Side-chain replacements in a minibinder against a Polaribacter Crp/Fnr regulator

The target was a Crp/Fnr family transcriptional regulator from Polaribacter, or possibly one domain of it.

Target sequence: MKAVFKIIESFGPLPANSKKDLVSLISKKTLKKKDTFSRAGEIPEYIYILESGIARSYYTDEKGKEYIRNFFTPIRAVGALGALILDKPSRFSYDCLTDCTIYCINFKEFKKLTKRDPLISNLYVKVLEVVFLELESKVYNLSVLNATQRYIKLKKRIPDIENKIPLYHIASYLNITPVQLSRIRKEMYSK

Starting binder: NYKSEKYYKIFKKFARLFKRLLKILEKPKGNDDGKKAKKFIKKELKKADEKMEAKAKKNDDDDDDDFEKILEKMLALLFDFLN

Computed backbone of the complex, before any changes:
């Protein structure tokens, strides 16, 4: 539970009663590499907190090709937030690239708690603000940075990523081909 | 009134961020599907911004639920598109 409290406390102080109510909604789960914890086409029920391991989000086209949208490393919130908010089937699947430990928070129960506890409501609004800033940053990176700059930024976010995540996944995340990524890496290491 | 004022203050911050995001979305570097999605998102964000400005002028005590719902819908659309 230290990881969960670390995230919660990062949004400001929360009284013990409000913390207790939040904790009552949280369960722990251990997952193996390749386990799916949120599946595209299903209406999601949970938001997750990744405590250990590496996870990804992706969608699959009609031919079975996977397109990576994000990588997640500890410690952070993970899940199909758009589908949770809209109460609609998720467009993305979330699975483990390594063995993972996650915490599961029932989203509908969390939303009920925000309706009756103004401090938890305030916490939720702060979480939405952080999500918005992350989305803004992602749009900026895609609009302004070239593929080499996006790769450098990803390496800073996930140190030693090439030993943790297959290169073809990294290429997919960067919206480039594996050949393009190979060229970028050659230029970076030959200088 | 207290709850409404607090959420309105946070909404004004979000509205500023949404307007900044609209300007960024006008600089597409994606494929045709990406451009189509950016146009759709831009339209929905503009609608949400106009609705929130109208709500702020009314100064309605029920604004907290309205502000939260508008913020959630805007974020859900962007999240579903970007993540």
């Amino acid at each position: 539970m230290k990881a969960v409290f670390k995230i919660i406390e990062s949004f400001g102080p929360l009284p013990a009663n409000s913390k207790k109510d939040l904790v009552s909604l949280i369960s722990k789960k251990t997952l193996k590499k390749k386990d799916t914890f949120s599946r595209a086409g299903e209406i999601p029920e949970y938001i997750y907190i990744l405590e250990s391991g590496i996870a990804r989000s992706y969608y699959t086209d009609e031919k079975g090709k996977e397109y990576i949208r994000n990588f997640f490393t500890p410690i952070r919130a993970v899940g199909a937030l758009g589908a949770l908010i809209l109460d609609k089937p998720s467009r993305f699947s979330y699975d483990c690239l390594t063995d993972c430990t996650i915490y599961c928070i029932n989203f509908k129960e969390f939303k009920k708690l925000t309706k009756r506890d103004p401090l938890i409501s305030n916490l939720y609004v702060k979480v939405l603000e952080v999500v918005f800033l992350e989305l803004e940053s992602k749009v900026y990176n895609l609009s302004v940075l070239n593929a080499t700059q996006r790769y450098i930024k990803l390496k800073k976010r996930i140190p030693d990523i090439e030993n943790k995540i297959p290169l073809y996944h990294i290429a997919s995340y960067l919206n480039i081909t594996p050949v393009q990524l190979s060229r970028i890496r050659k230029e970076m290491y030959s200088k | 009134n207290y709850k409404s004022e607090k959420y309105y203050k946070i909404f004004k911050k979000f509205a500023r961020l949404f307007k900044r995001l609209l300007k960024i979305l006008e600089k597409p570097k994606g494929n045709d599907d990406g451009k189509k999605a950016k146009k759709f998102i831009k339209k929905e964000l503009k609608k949400a911004d106009e609705k929130m400005e109208a709500k702020a002028k009314k100064n309605d005590d029920d604004d907290d639920d309205d502000f939260e719902k508008i913020l959630e819908k805007m974020l859900a659309l962007l999240f579903d598109f970007l993540n």

All structures and outcomes described here were computed, and none was measured.

The first mutant carried F79K in the binder's third helix: probably a worse binder than the reference (the best design so far, here the starting one). Phe79 had rested against the target's Leu81, Gly82, Val131 and Leu135. With lysine, no reliable bound arrangement emerged, plausibly because a charge is costly to bury among nonpolar residues.

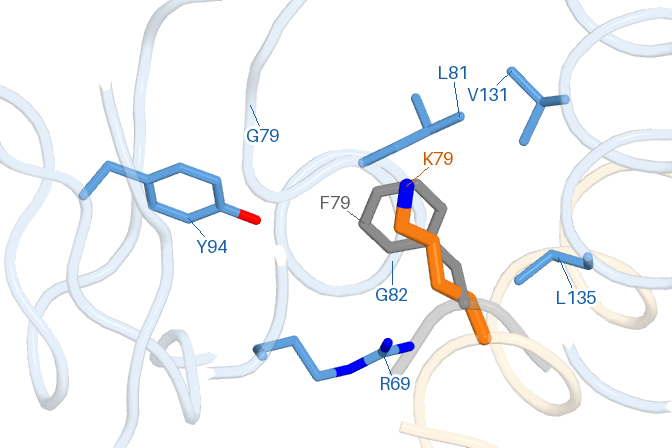
F79K near the target's Leu81, Gly82, Val131 and Leu135, with the old side chain gray, the new one orange and target residues blue. Each close-up shows one of several predicted models, with close polar atoms joined by dashes; the text goes by what most predictions agree on, which may be fewer bonds.

The variant combining L25I, E68D and E72P was predicted to bind the target less well than the reference, and it could not be placed with confidence. Binder Leu25 had only grazed the target, but Glu68 and Glu72 both lay against target Tyr124. Glu72 also hydrogen-bonded to that tyrosine and formed a salt bridge with target Lys111. Proline can do neither and tends to break helices, making it the likeliest of the three causes.

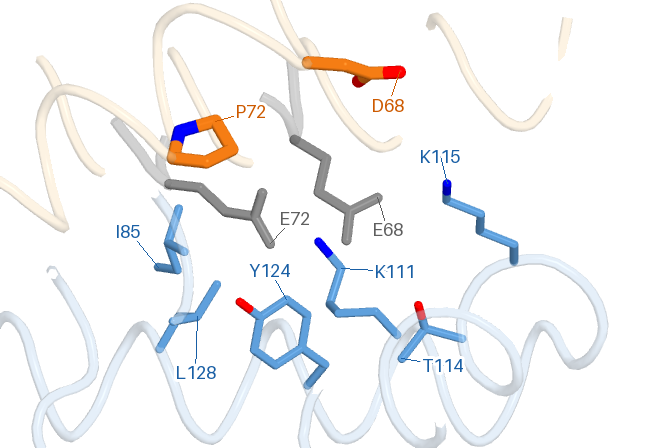
E72P and E68D near the target's Ile85, Lys111 and Tyr124.

Under K6F, K13R and D80E, predicted affinity rose. In the binder's first helix, Phe6 settled against target Asn122, which lysine had hardly reached, and Arg13 preserved the salt bridge to target Glu129. In the third helix, Glu80 kept a backbone hydrogen bond and close contact with target Arg91 but lost the salt bridge. The aromatic ring may have added useful surface, though no replacement was tested alone. This mutant became the reference.

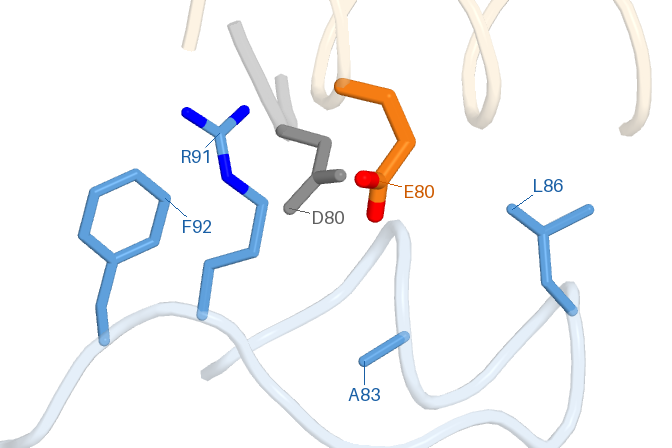
D80E beside the target's Ala83, Leu86, Arg91 and Phe92.

Next came L21Y with F79I: probably a weaker binder. Leu21, in the first helix, had touched the target's Phe132, Glu136 and Val139, whereas tyrosine only brushed Val139. Ile79 still met the target's Val131 and Leu135 but lost Leu81, and the binder shifted. Either the bulky tyrosine or isoleucine's branching next to the backbone may have fitted poorly.

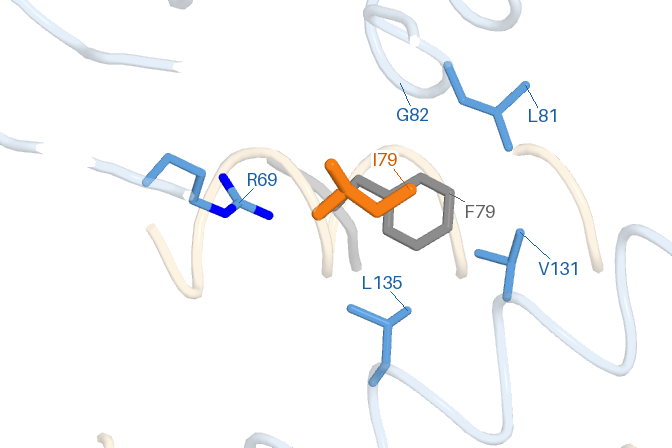
F79I among the target's Leu81, Gly82, Val131 and Leu135.

The E72D variant was expected to bind about as well as the reference, which stayed in place. The shorter aspartate maintained the salt bridge to target Lys111 and touched target Ile85, while giving up its contact and hydrogen bond with Tyr124. That hydrogen bond therefore seemed dispensable, at least while the position remained acidic.

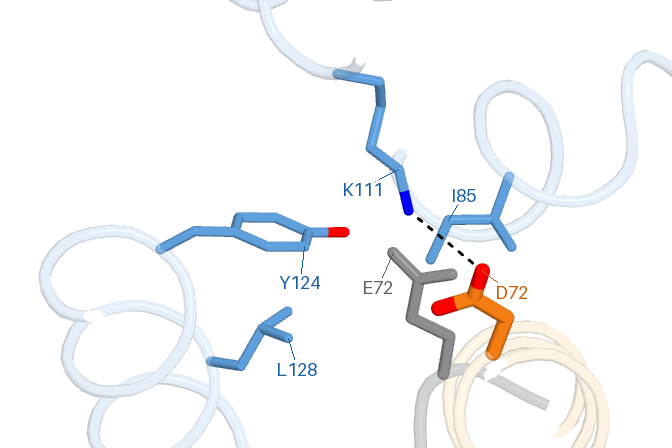
E72D near the target's Ile85, Lys111 and Tyr124.

With L21R and L78N, predicted affinity fell steeply, and no dependable complex was obtained. Both binder leucines had leaned on target Phe132, with Leu21 also reaching target Val139 and Leu78 reaching target Leu135. Placing charged and polar groups against this oily surface was probably unfavorable, although their separate effects were unknown.

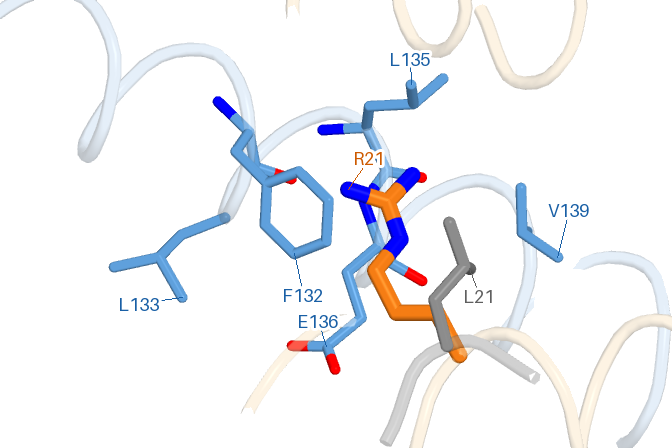
L21R near the target's Phe132, Glu136 and Val139, with the mutant laid onto the earlier design's pose.

L71V, in the third helix, was probably neutral for binding and was not kept. Neither leucine nor valine made lasting contact with the target. The binder nevertheless shifted, with its Ile10 moving from target Val125 to Phe132 and its Tyr7 losing a hydrogen bond to target Ser121. A changed pose did not necessarily carry a penalty.

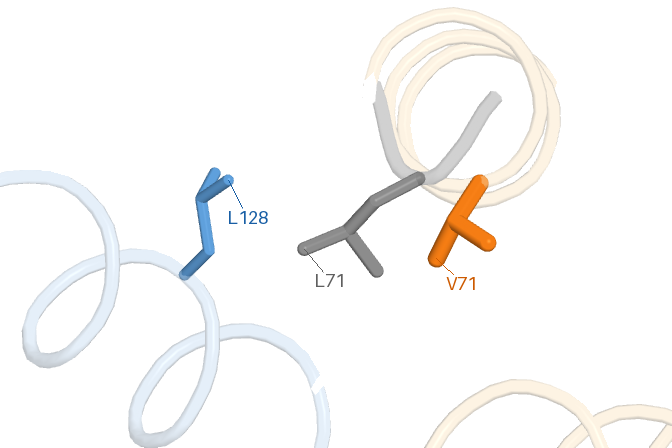
L71V near the target's Leu128.

The Y7N and L75Q variant was predicted to be a far worse binder than the reference, and its placement was uncertain. Binder Tyr7 had supplied the hydrogen bond to target Ser121, and Leu75 had covered the target's Leu128 and Phe132. Since the previous mutant had lost that bond without harm, the polar glutamine on a hydrophobic patch was the stronger suspect.

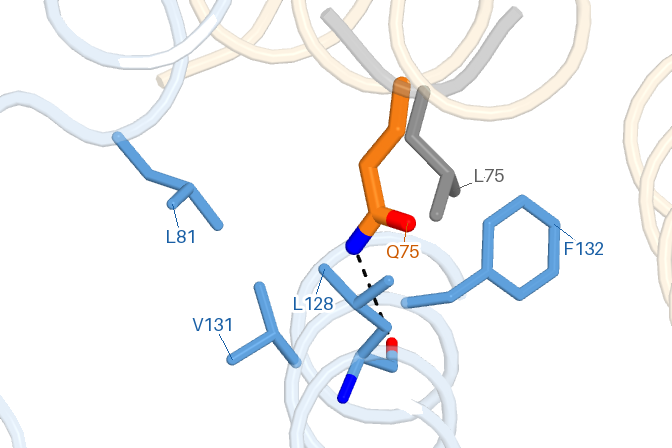
L75Q facing the target's Leu81, Leu128, Val131 and Phe132.

Under G34E and E68Q, modelled affinity moved upward. Position 34, in the binder's second helix, had no persistent target contact before or after. Gln68 gave up glutamate's salt bridge with target Lys111 and only skimmed the target's Lys111, Ser121 and Tyr124. These contacts did not explain the gain, though replacing flexible glycine may have steadied the second helix. Both replacements entered the reference.

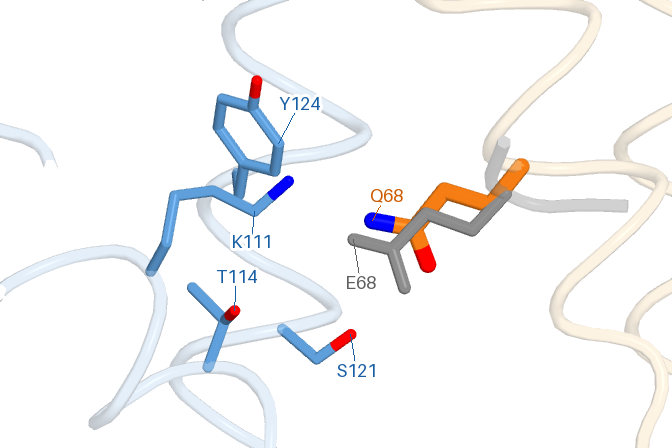
E68Q near the target's Lys111, Ser121 and Tyr124.

I41N together with D64G gave what was probably a much weaker binder. Neither position, in the second and third helices respectively, had steady contact with the target in either design. Yet binder Leu21 lost its contact with target Phe132, and binder Arg20 and Ile24 drew back from target Glu136. The damage was presumably indirect, arising within the binder's own fold.

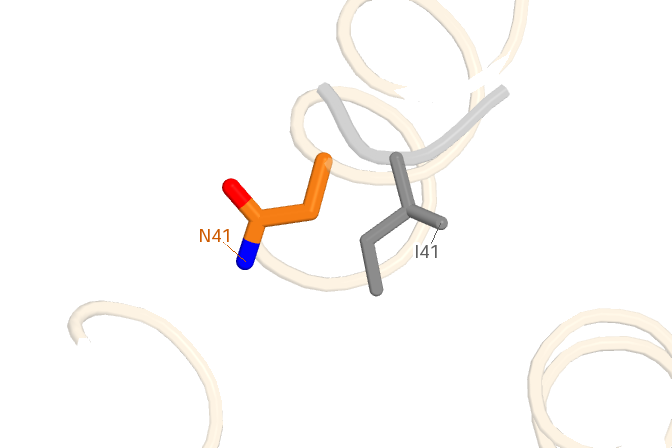
I41N, with the old binder laid onto the new pose and no target residue close enough to draw.

The variant with I24V, D64G and L77I was predicted to match the reference in binding and was not adopted. At the far end of the first helix's contact strip, Val24 retained the target's Val139 and Tyr140 but no longer reached Glu136. Ile77, like leucine, just grazed target Leu86, and Gly64 remained clear of the target. Because D64G was tolerated here, I41N probably caused the preceding loss, perhaps by weakening the binder's hydrophobic core.

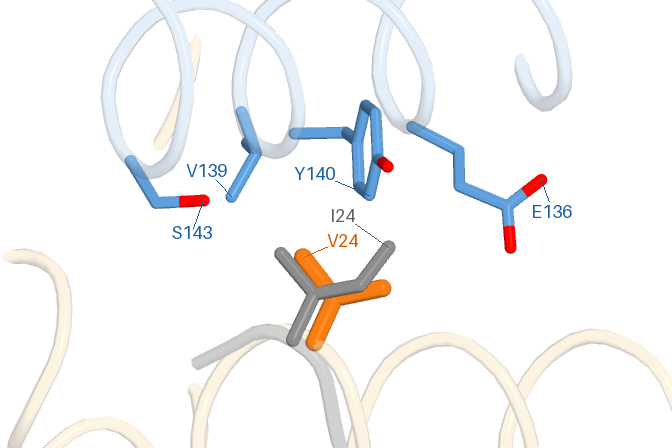
I24V beside the target's Glu136, Val139 and Tyr140.

With L17V and R20L, computed affinity dropped. Binder Leu17 had lain against target Phe132, and Arg20 had formed a salt bridge with target Glu136. In the mutant the first helix slid along the target, bringing Val17 to the target's Glu136 and Val139 as well, and Leu20 to Val139. Binder Arg13 traded target Glu129 for Glu136, while binder Ile10 and Phe14 left the target's Val125 and Leu128. Losing Arg20's charge, Leu17's bulk or both may have released the helix from its position.

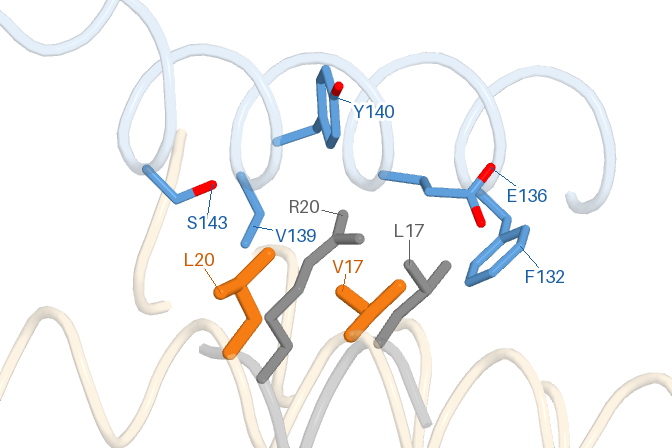
L17V and R20L near the target's Phe132, Glu136 and Val139, with the old binder laid onto the new pose.

Then came L77I with F79L: probably a better binder. Leu79 reached the same target residues as phenylalanine, namely Leu81, Gly82, Val131 and Leu135, and Ile77 now pressed against target Leu86. L77I had already appeared in a neutral mutant, which hinted at a role for Leu79 without isolating it. Leucine is nonpolar, unlike lysine, and branches farther from the backbone than isoleucine, so it may have fitted this pocket more comfortably. The pair was carried forward.

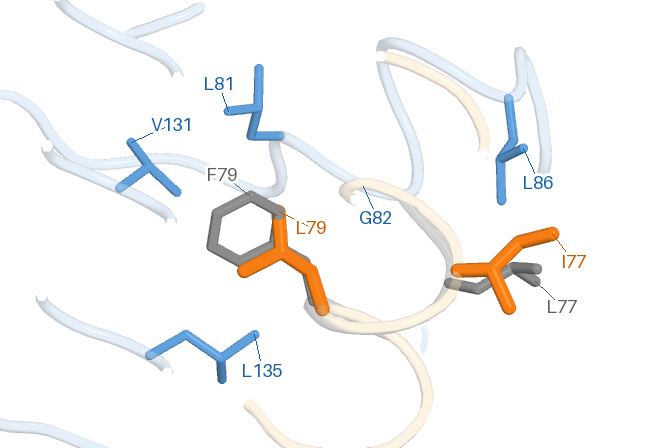
F79L and L77I near the target's Leu81, Gly82, Leu86, Val131 and Leu135.

The L78A variant was predicted to bind more tightly than the reference, and it took over that role. By now binder Leu78 only brushed the target's Phe132 and Leu135, and alanine brushed Leu135 alone. Binder Glu80 gained contact with target Ala83 and binder Asn83 with target Leu135, while binder Ile77 and Leu82 each lost some contact. A small nonpolar side chain may have let the helix end settle differently. Unlike the asparagine tried earlier, alanine also favors helices and has no polar group to bury.

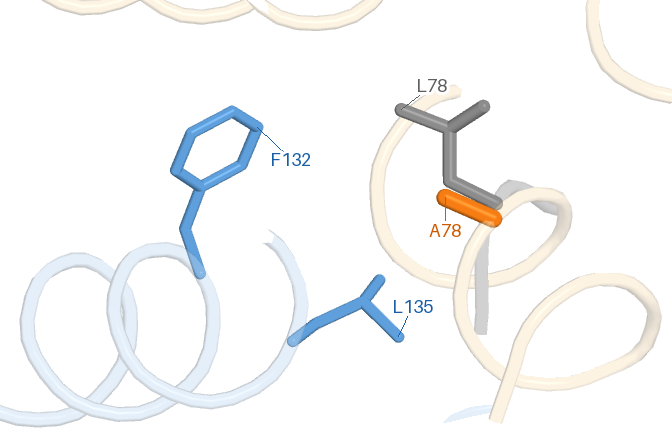
L78A near the target's Phe132 and Leu135.

Under L17V, I24V and A37R, predicted affinity moved sharply downward. The first helix slid again: Val17 extended its contacts from target Phe132 to Glu136 and Val139, and Val24 moved on to the target's Leu142 and Ser143. Binder Arg13 lost its salt bridge with target Glu129. In the second helix, where alanine had made no stable contact, Arg37 came up against the equally positive target Arg91. Repulsion may have compounded an effect of L17V, which was common to both mutants with this slide so far.

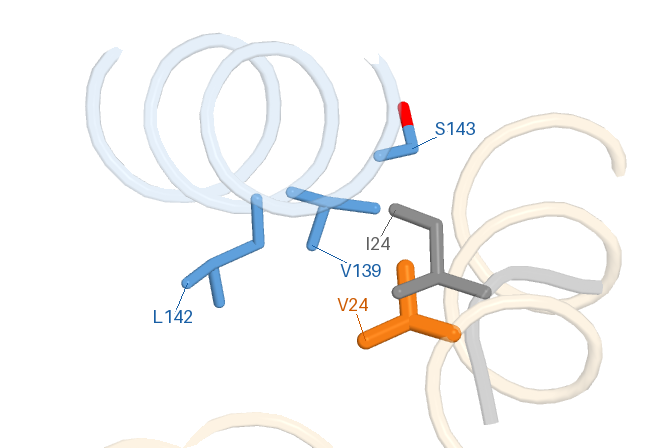
I24V near the target's Val139, Leu142 and Ser143, with the old binder laid onto the new pose.

L71F with L82A, both in the third helix, yielded a probably far weaker binder. Leu71 had scarcely met target Leu128, whereas phenylalanine lay against both Leu128 and Phe132. Ala82 lost leucine's contact with target Val139. The binder shifted, separating its Ile10, Arg13 and Phe14 from the target's Val125, Glu129 and Leu128. The new ring may have crowded out Phe14, or the alanine may have removed an anchor.

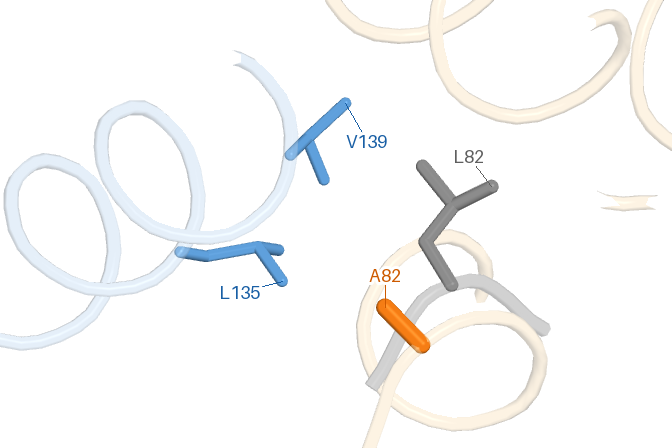
L82A near the target's Leu135 and Val139.

The best design overall was the mutant that introduced L78A, which also carried K6F, K13R, G34E, E68Q, L77I, F79L and D80E. It was predicted to bind far better than the starting design, with a confidently modelled interface.

Final binder: NYKSEFYYKIFKRFARLFKRLLKILEKPKGNDDEKKAKKFIKKELKKADEKMEAKAKKNDDDDDDDFQKILEKMLAIALEFLN

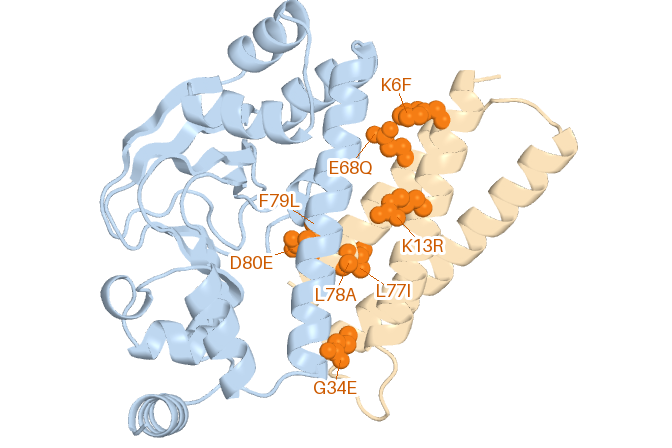
The whole final complex, with the target pale blue, the binder pale orange and side chains that differ from the start as orange spheres.

The predictions favored a binder that covered the target's hydrophobic strip of Val125, Leu128, Val131, Phe132, Leu135 and Val139 with two helices. The first supplied nonpolar Ile10, Phe14, Leu17, Phe18, Leu21 and Ile24, and the third supplied Leu75, Ala76, Leu79 and Leu82. Fit seemed to matter more than size: the best design had leucine at binder position 79 and alanine at 78, and valine was tolerated at 24 in one combination.

Around this strip, the models favored complementary charges. Binder Arg13 and Arg20 paired with the target's Glu129 and Glu136, either acidic residue at binder position 72 paired with target Lys111, and binder Asp33 paired with target Arg91, which binder Glu80 also held through hydrogen bonding.

The predictions argued against polar or charged side chains at binder positions 21, 75, 78 and 79, proline at 72, a positive charge near target Arg91, and a polar replacement for the binder's Ile41. They also disfavored combinations that trimmed the binder's Leu17 or Leu82, removed its Arg20 or enlarged its position 71. Apart from lysine at 79, these warnings came from combined replacements, so each remained an inference.